# Fitting a nanobody to a ParB/Sulfiredoxin domain-containing protein

How can a binder cover greasy side chains while satisfying the charges and backbone groups scattered among them? That is the problem at this site on a ParB/Sulfiredoxin domain-containing protein from Bacteroidota, where aliphatic and aromatic residues lie beside glutamates and a lysine. The binder is a 114-residue nanobody, and both chains are numbered sequentially, without an antibody numbering scheme.

Target: MELSLEEIEDRFNRIGKKTEKDKKHEEIFQAFELSTHKAVIPLWHTENKDIDLKKQSNDVPEIFCGVGFTILQNIDIEMLFTKIDVGNSEMFIEKELYNTSLLGEKISEIINHWENNEKLIPPTITINEINSERPLFPTDGKHRINVAHYFGATRIPILVYNQELKKVKEILL

Starting nanobody: QVQLVETGGGLVQPGGSLRLSCTASGFTSGIIRMTWYRQAPGKQRELVAVIILPSDSTNYTDSVRGRFTISRDNTKNMVYLQMNSLKPEDTAVYYCNVNRGDSWGQGTQVTVSS

The predicted pose of the binder on its target:
Amino acid sequence: MELSLEEIEDRFNRIGKKTEKDKKHEEIFQAFELSTHKAVIPLWHTENKDIDLKKQSNDVPEIFCGVGFTILQNIDIEMLFTKIDVGNSEMFIEKELYNTSLLGEKISEIINHWENNEKLIPPTITINEINSERPLFPTDGKHRINVAHYFGATRIPILVYNQELKKVKEILL
Amino acid sequence: QVQLVETGGGLVQPGGSLRLSCTASGFTSGIIRMTWYRQAPGKQRELVAVIILPSDSTNYTDSVRGRFTISRDNTKNMVYLQMNSLKPEDTAVYYCNVNRGDSWGQGTQVTVSS
């Protein structure tokens, strides 16, 4: 991409007001373009008391209330890659974070959190019955998995609903 | 005891559209998934579409991807299947299910015929 600094600024101004999130995204994205980005260490919440699944959606249905979950620790990320189905999204194909089908603003937000030593919720992994070769599905956290992998994580925690825990363990452990 | 009621089926020409609805009641545990299945005469029941709560992550069997959309009501225990660009091979009885449970409704017939 060969845009002048003036062309980059015009592009952002034409699409609306710059927010602090927009400014931070541009800063992190430019650091990757210039190969000056910081290394980060993925940090996760690993205890149930620190996780509120209702905060993952603005529209949590009442019928979800009372669902329990378990955090499985130290899941091999390469094993996980062989088991998950990402639908129409490309994940884990390229080593360049911003050159994927994933949303670049979400990538920058994750990096910003980890740069500030803030913990993130583990990805939620559920059963996928549609594809037996890819029997798991990340219903939340596909961007977090990708960023963690990019920065060299070999093992990550995952979040599993208790109703599916036995079957997910059979697939991964 | 879980009760499932499917509605919205009918006869439609190829290329047409239908919207199926499912209401679930009587569940005693939280719902993490809602699913549409279909069964054509002489064939085994197959999964069509799934929505996973609370994020509303969706997935589809390959034969319907890009043509069918699963969704849910924001405030209720209803799930929908919007079916566009219908083909004769979509002809089946459609069933909904929650949490991969053993309870089934009577289904709703979809017939796509020229």

Every structure and outcome here comes from a prediction model, and none has been tested experimentally.

At the start, the nanobody's CDR1 and CDR2 loops gather around the target's Pro61, Ile63, Phe64 and Tyr161, while CDR2 also reaches the strand residues Phe137 and Thr139. The framework and CDR3 meet the target's Glu129. Each mutant carries substitutions in the nanobody and is compared with the incumbent, the best design so far.

## 1. What does Ile31Leu do in CDR1?

The score is essentially unchanged, and Ile31 stays. Either isomer rests against the target's Ile63 and forms a backbone-to-backbone hydrogen bond with it. That bond needs no particular side chain, which may explain why the branch point matters so little.

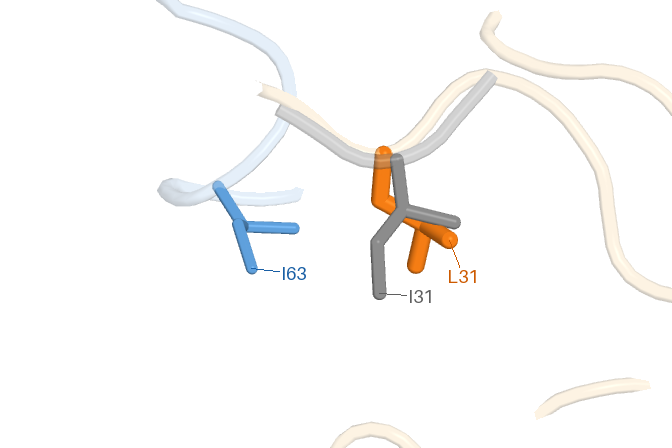
Ile31Leu beside the target's Ile63, with the old side chain in gray, the new one in orange and target residues in blue. Each close-up shows one of several predicted models, with close polar atoms joined by dashes; the description keeps to bonds found in a majority of the models.

## 2. How does Met34Phe fare in the same loop?

The calculation has no real preference, so Met34 remains. The methionine only grazes the target's Ile63, whereas the ring lies properly against it. However, framework Arg72 and Asn74 lose their contacts with the target's Asp59, perhaps offsetting the gain.

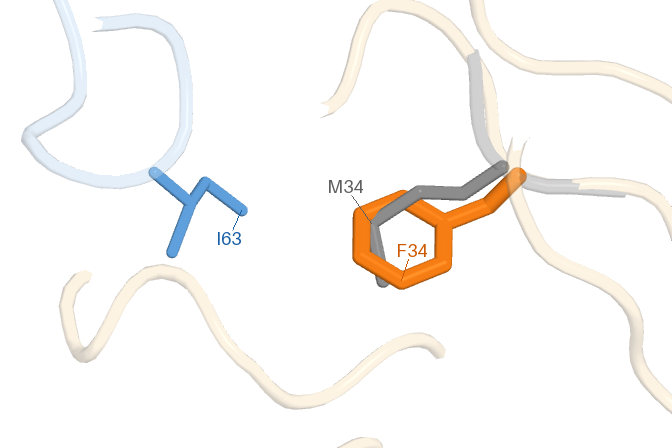
Met34Phe next to the target's Ile63.

## 3. What comes of Gly30Arg/Pro54Trp?

This mutant is strongly disfavored by the calculation, which cannot place it reliably. In the incumbent, the backbone of CDR1's Gly30 hydrogen-bonds to the target's Gln163, and CDR2's Pro54 nestles against the target's Val60 and Phe64. Both replacements are much bulkier, so crowding is plausible, but neither can be blamed individually.

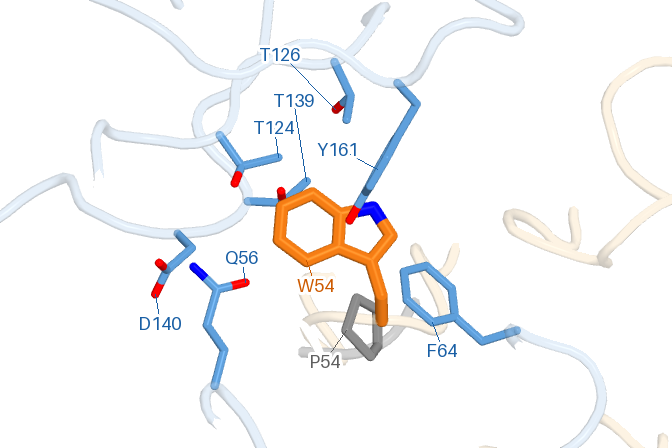
Pro54Trp, laid onto the earlier design's pose, among target residues including Phe64, Thr139 and Tyr161.

## 4. What about Pro54Arg alone?

It is far inferior by the score, and no trustworthy complex emerges. Pro54 offers a compact ring to the target's Val60 and Phe64, along with a backbone hydrogen bond to the target's Ser57. A long, charged side chain probably suits that nonpolar niche poorly, and it also gives up proline's restraint on the loop.

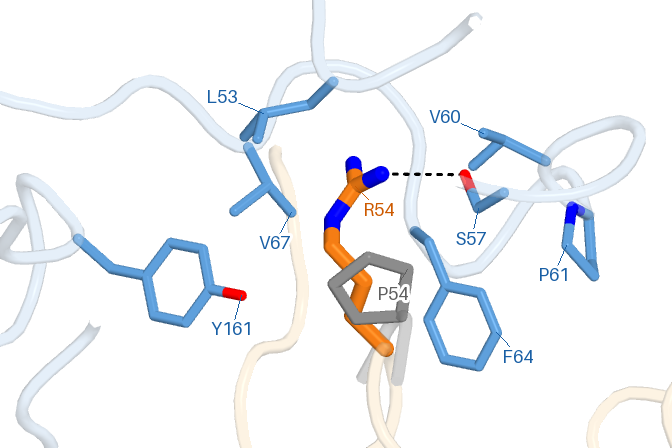
Pro54Arg with the target's Ser57, Val60, Phe64 and Tyr161.

## 5. How does CDR2 respond to Ile52Arg?

The calculation disfavors it heavily and leaves the binding arrangement uncertain. Ile52 sits against the target's Thr139, on a strand. Arginine there might have to bury its charge without a partner, although the lack of a dependable structure keeps this an inference.

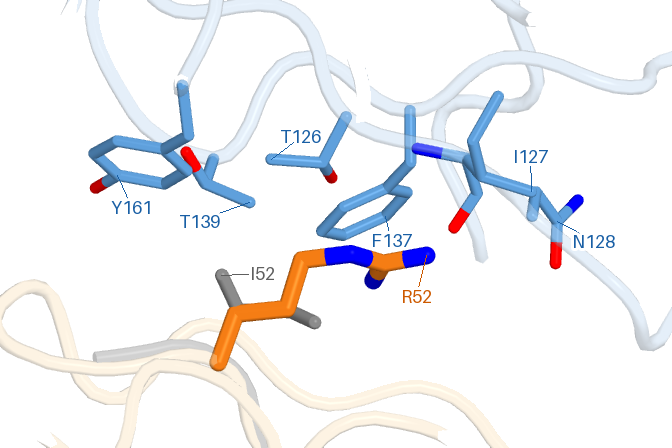
Ile52Arg, laid onto the earlier design's pose, near the target's Thr126, Phe137, Thr139 and Tyr161.

## 6. Where does Arg33Gln/Pro54Val stand?

By the score it is greatly inferior, and the model finds no convincing placement. CDR1's Arg33 normally forms a salt bridge with the target's Glu164 and a hydrogen bond to the backbone of the target's Ile127. Glutamine is shorter and cannot supply the charge, but the simultaneous loss of Pro54 obscures the cause.

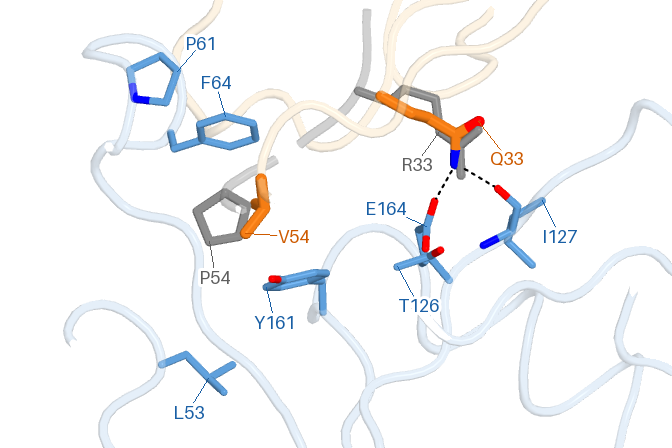
Arg33Gln/Pro54Val with the target's Phe64, Ile127, Tyr161 and Glu164.

## 7. What is the effect of Gly30Asn/Leu53Gly?

The pair is sharply disfavored, again without a credible docked structure. CDR2's Leu53 covers the target's Pro61 and Ile63, and glycine leaves no side chain to do so while making the loop more flexible. Asparagine also adds bulk at nanobody position 30, so either substitution could contribute.

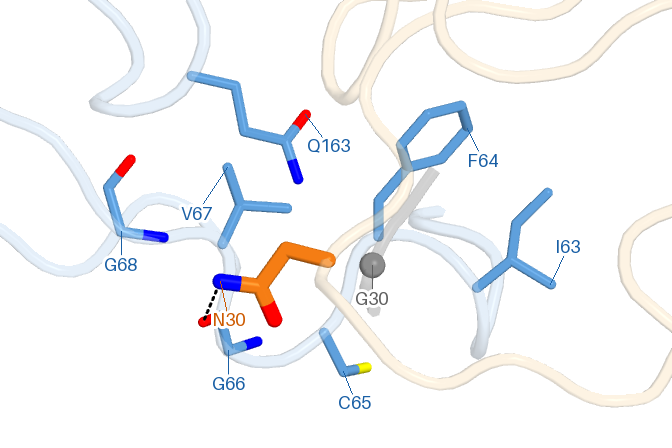
Gly30Asn near the target's Phe64, Cys65, Val67 and Gln163.

## 8. How does Ser55Leu/Arg100Asp compare?

It is inferior by the score. CDR3's Arg100 pairs with the target's Glu129 but lies near the target's like-charged Lys167. Aspartate merely reverses the dilemma, pairing with the lysine while approaching the glutamate.

In CDR2, Ser55's hydrogen bond to the backbone of the target's Thr139 gives way to leucine contact with the target's Asp140, an awkward partner for a hydrocarbon. Pro54 and Arg72 of the nanobody also lose hydrogen bonds. The two substitutions' effects cannot be separated.

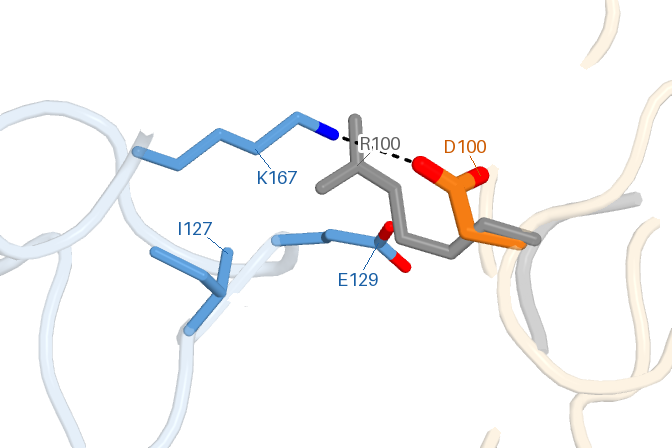
Arg100Asp with the target's Ile127, Glu129 and Lys167.

## 9. What happens with Gly30Ser/Thr58Ala?

The mutant scores level with the incumbent and is not adopted. Ser30 keeps the bond to the target's Gln163, touches its Phe64 and Val67, and hydrogen-bonds to the backbone of its Cys65 and Val67. Meanwhile, the nanobody's Leu53 and Pro54 slip off the target's Pro61 and Val60, respectively, which may cancel the benefit. CDR2's position 58 only brushes the target's Phe137, with either residue.

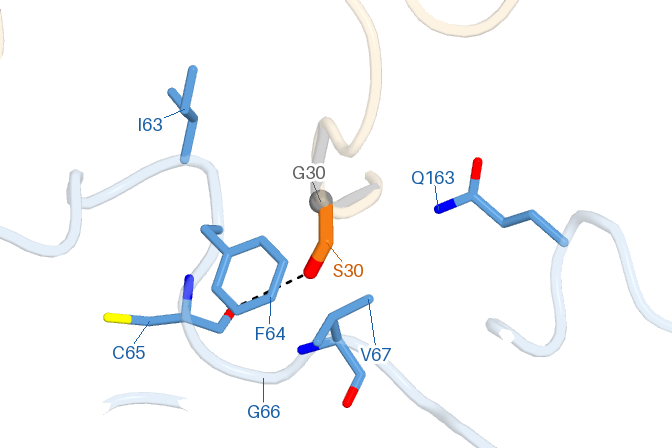
Gly30Ser beside the target's Phe64, Cys65, Val67 and Gln163.

## 10. What does Pro54Val do by itself?

The calculation disfavors it. Valine keeps the bond to the target's Ser57 and the contact with its Phe64, but loses its Val60. The nanobody's Ile32 and Leu53 also lose nonpolar contacts, suggesting that proline's shape helps seat its neighbors. The setback is smaller than in mutant 6, which implies that Arg33Gln adds damage there.

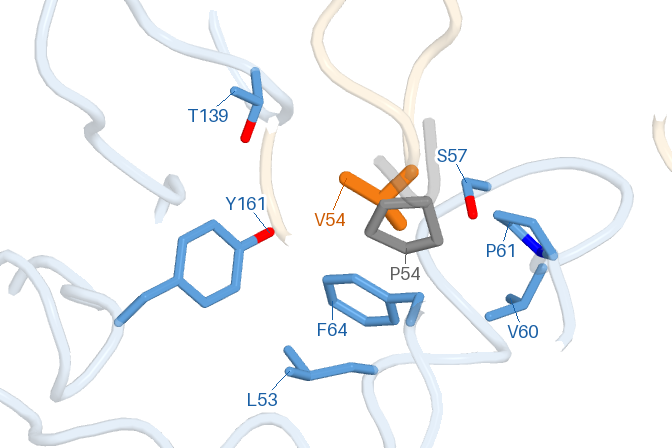
Pro54Val with the target's Ser57, Val60, Pro61 and Phe64.

## 11. What follows from Arg33Ser/Arg100Tyr?

The result is markedly inferior by the score, with no reliable binding geometry. The nanobody gives up the arginines that pair with the target's Glu164 and Glu129. Losing Arg33 is a reasonable suspect given mutant 6, but the bulky Tyr100 is not tested alone.

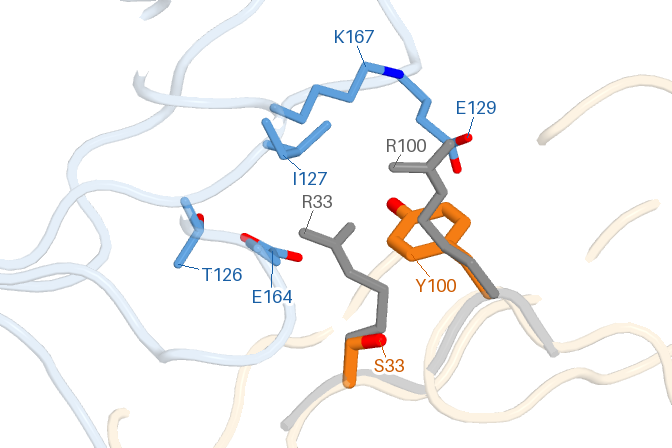
Arg33Ser/Arg100Tyr, laid onto the earlier design's pose, near the target's Ile127, Glu129, Glu164 and Lys167.

## 12. How is Ser57Phe/Arg100Gly judged?

It is neither favored nor disfavored, and the incumbent stands. In CDR2, phenylalanine extends serine's contact with the target's Thr139 to its Phe137. Gly100 hardly reaches the target's Glu129, shedding both the salt bridge and the nearby repulsion. That bridge may be dispensable, or the new ring may compensate for it.

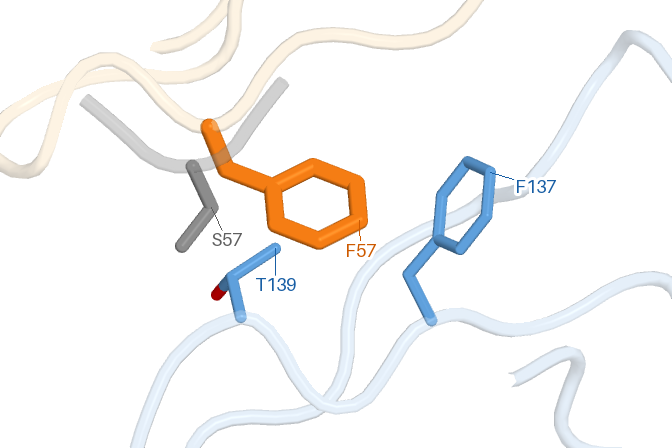
Ser57Phe against the target's Phe137 and Thr139.

## 13. What does Arg100Ile bring to CDR3?

This mutant is superior by the score and becomes the incumbent. Isoleucine still leans on the target's Glu129 and adds contact with its Ile127. The salt bridge disappears, but so does the like charge beside the target's Lys167. Between opposite charges, a neutral side chain large enough to reach Ile127 seems the better compromise.

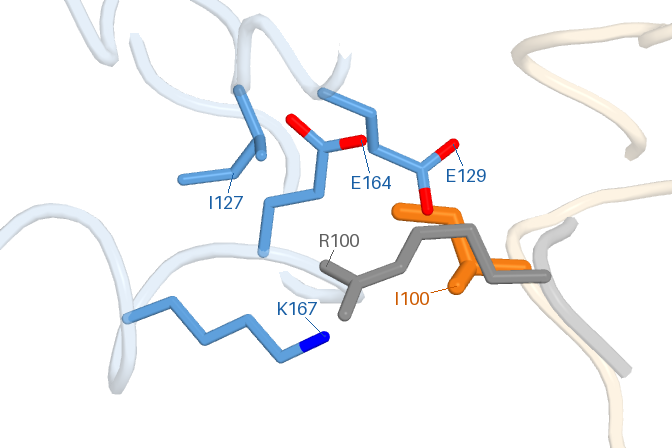
Arg100Ile with the target's Ile127, Glu129, Glu164 and Lys167.

## 14. What does Ser55Asn/Ser57Val change in CDR2?

The calculation favors the pair, and both join Ile100 in the incumbent. In the preceding model, the nanobody's Ser57 hydrogen-bonds to the backbone of the target's Thr139. Valine trades that bond for nonpolar contact spanning the target's Phe137 and Thr139. Asn55 lightly touches the target's Gln56, Ser57, Thr139 and Asp140, where serine only skims Thr139. Valine on the strand and an amide in polar surroundings both make chemical sense, but neither is isolated.

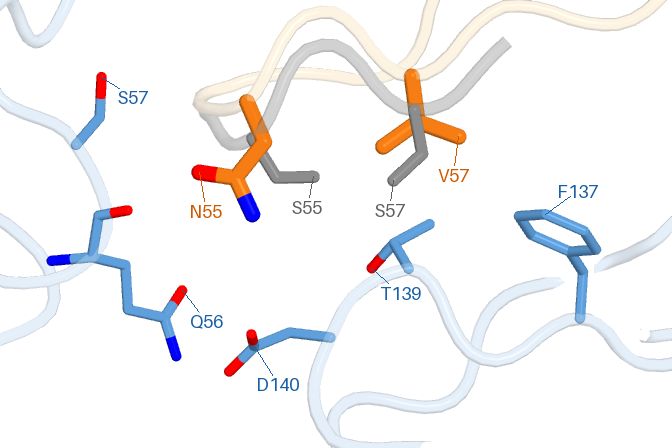
Ser55Asn/Ser57Val with the target's Gln56, Ser57, Phe137, Thr139 and Asp140.

## 15. How does Ile32Val/Leu53Phe perform?

It is superior by the score, and both substitutions are carried forward. CDR1's smaller Val32 relinquishes the target's Phe64 while keeping its Val67, Tyr161, Gln163 and Glu164. CDR2's Phe53 adds Phe64 to leucine's contacts with Pro61 and Ile63, and its backbone hydrogen-bonds to Tyr161. One side chain may be making room for the other, so the credit belongs to the pair. The nanobody's Arg72 also gains a salt bridge to the target's Asp59, and its Asn99 meets the target's Gln163.

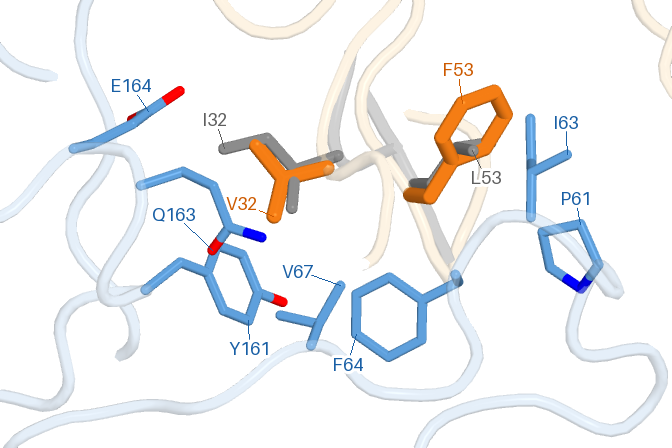
Ile32Val/Leu53Phe with the target's Pro61, Ile63, Phe64, Val67 and Tyr161.

## 16. What does Gly30Ser do in this background?

The score hardly moves, so Gly30 stays. As in mutant 9, serine adds hydrogen bonds to the backbone of the target's Cys65 and Val67. This time the nanobody loses the Arg72 salt bridge and the Asn99 contact. Extra local bonds evidently need not improve the whole interface.

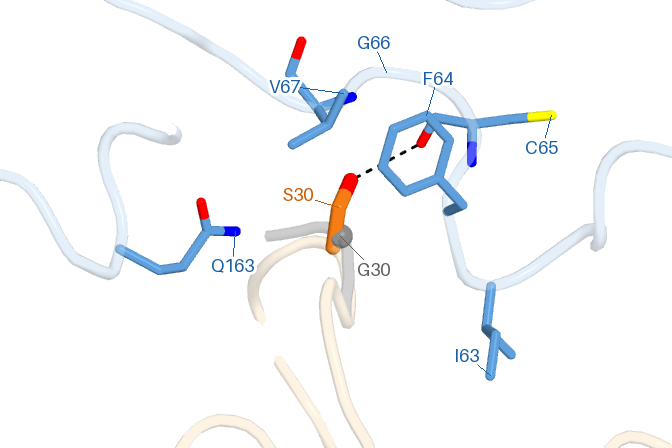
Gly30Ser near the target's Phe64, Cys65, Val67 and Gln163.

## 17. What results from Phe53Trp/Pro54Leu?

The calculation strongly disfavors this mutant. Tryptophan retains the target's Pro61 and Ile63 but loses Phe64 and the backbone bond to Tyr161. Leucine keeps proline's contacts and adds the target's Gln56, yet the nanobody's Val32, Arg72 and Asn77 all lose interactions. Enlarging adjacent residues may push the loop out of position, though the blame cannot be divided.

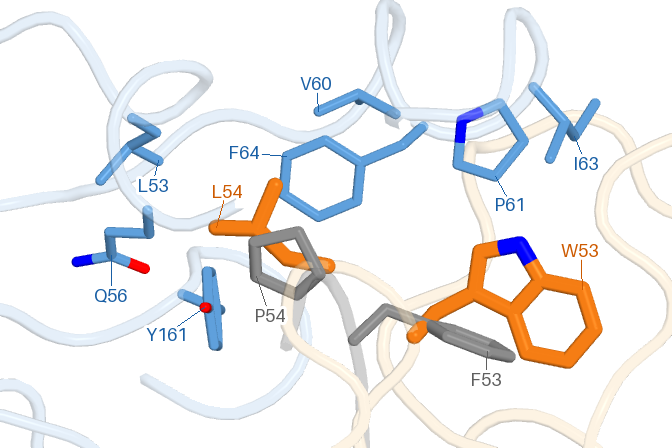
Phe53Trp/Pro54Leu with the target's Val60, Pro61, Ile63, Phe64 and Tyr161.

## 18. How does Ile31Leu/Val57Glu turn out?

It is far inferior by the score. Leu31 keeps its contacts with the target's Ile63, and Glu57 still lies against the target's Phe137 and Thr139. The nanobody's Asn55 loses a hydrogen bond that it makes in the incumbent to the Thr139 backbone, but contacts alone hardly explain so large a drop. Since Ile31Leu is neutral in the starting design, the likelier cost is stripping water from a carboxylate beside an aromatic ring.

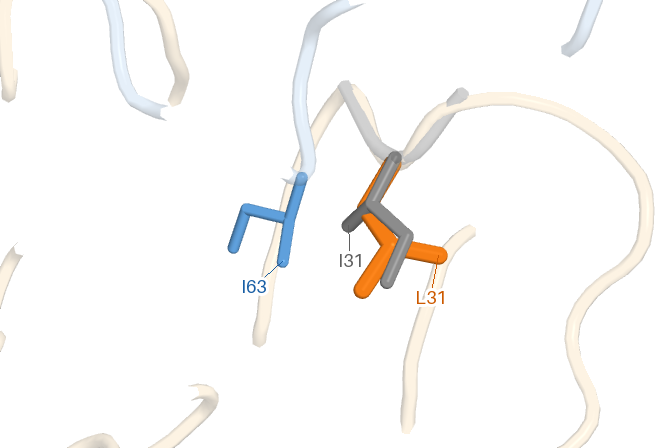
Ile31Leu against the target's Ile63.

## The resulting design and the target's preferences

The overall best is mutant 15, carrying Ile32Val/Leu53Phe/Ser55Asn/Ser57Val/Arg100Ile. It is far superior to the start by the score, and its interface is predicted with confidence.

Final nanobody: QVQLVETGGGLVQPGGSLRLSCTASGFTSGIVRMTWYRQAPGKQRELVAVIIFPNDVTNYTDSVRGRFTISRDNTKNMVYLQMNSLKPEDTAVYYCNVNIGDSWGQGTQVTVSS

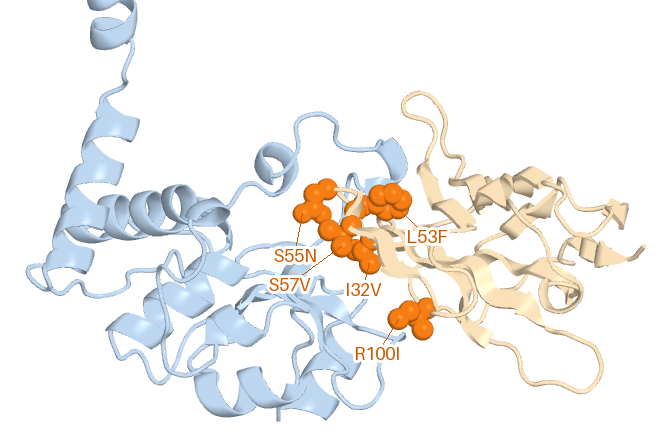
The whole final complex, with the target in pale blue, the binder in pale orange and side chains that differ from the start as orange spheres.

The predictions favor a closely fitted nonpolar cover for the target's Val60, Pro61, Ile63 and Phe64. On the nanobody, this means the compact Pro54, aromatic Phe53 paired with the smaller Val32, and an aliphatic residue at 31, with glycine or serine at 30. Along the target's Phe137 and Thr139, they favor the nanobody's hydrophobic Ile52 and Val57 beside polar Asn55.

Charge appears useful where it has a clear partner: the nanobody's Arg33 with the target's Glu164, and Arg72 with the target's Asp59. Between the target's Glu129 and Lys167, the preference is for neutral Ile100, while framework Tyr37 hydrogen-bonds to the glutamate.

The calculations argue against replacing the nanobody's Pro54 or putting arginine at 52. With less certainty, because these substitutions come in pairs, they also discourage removing Arg33, placing glutamate at 57, or using glycine or tryptophan at 53.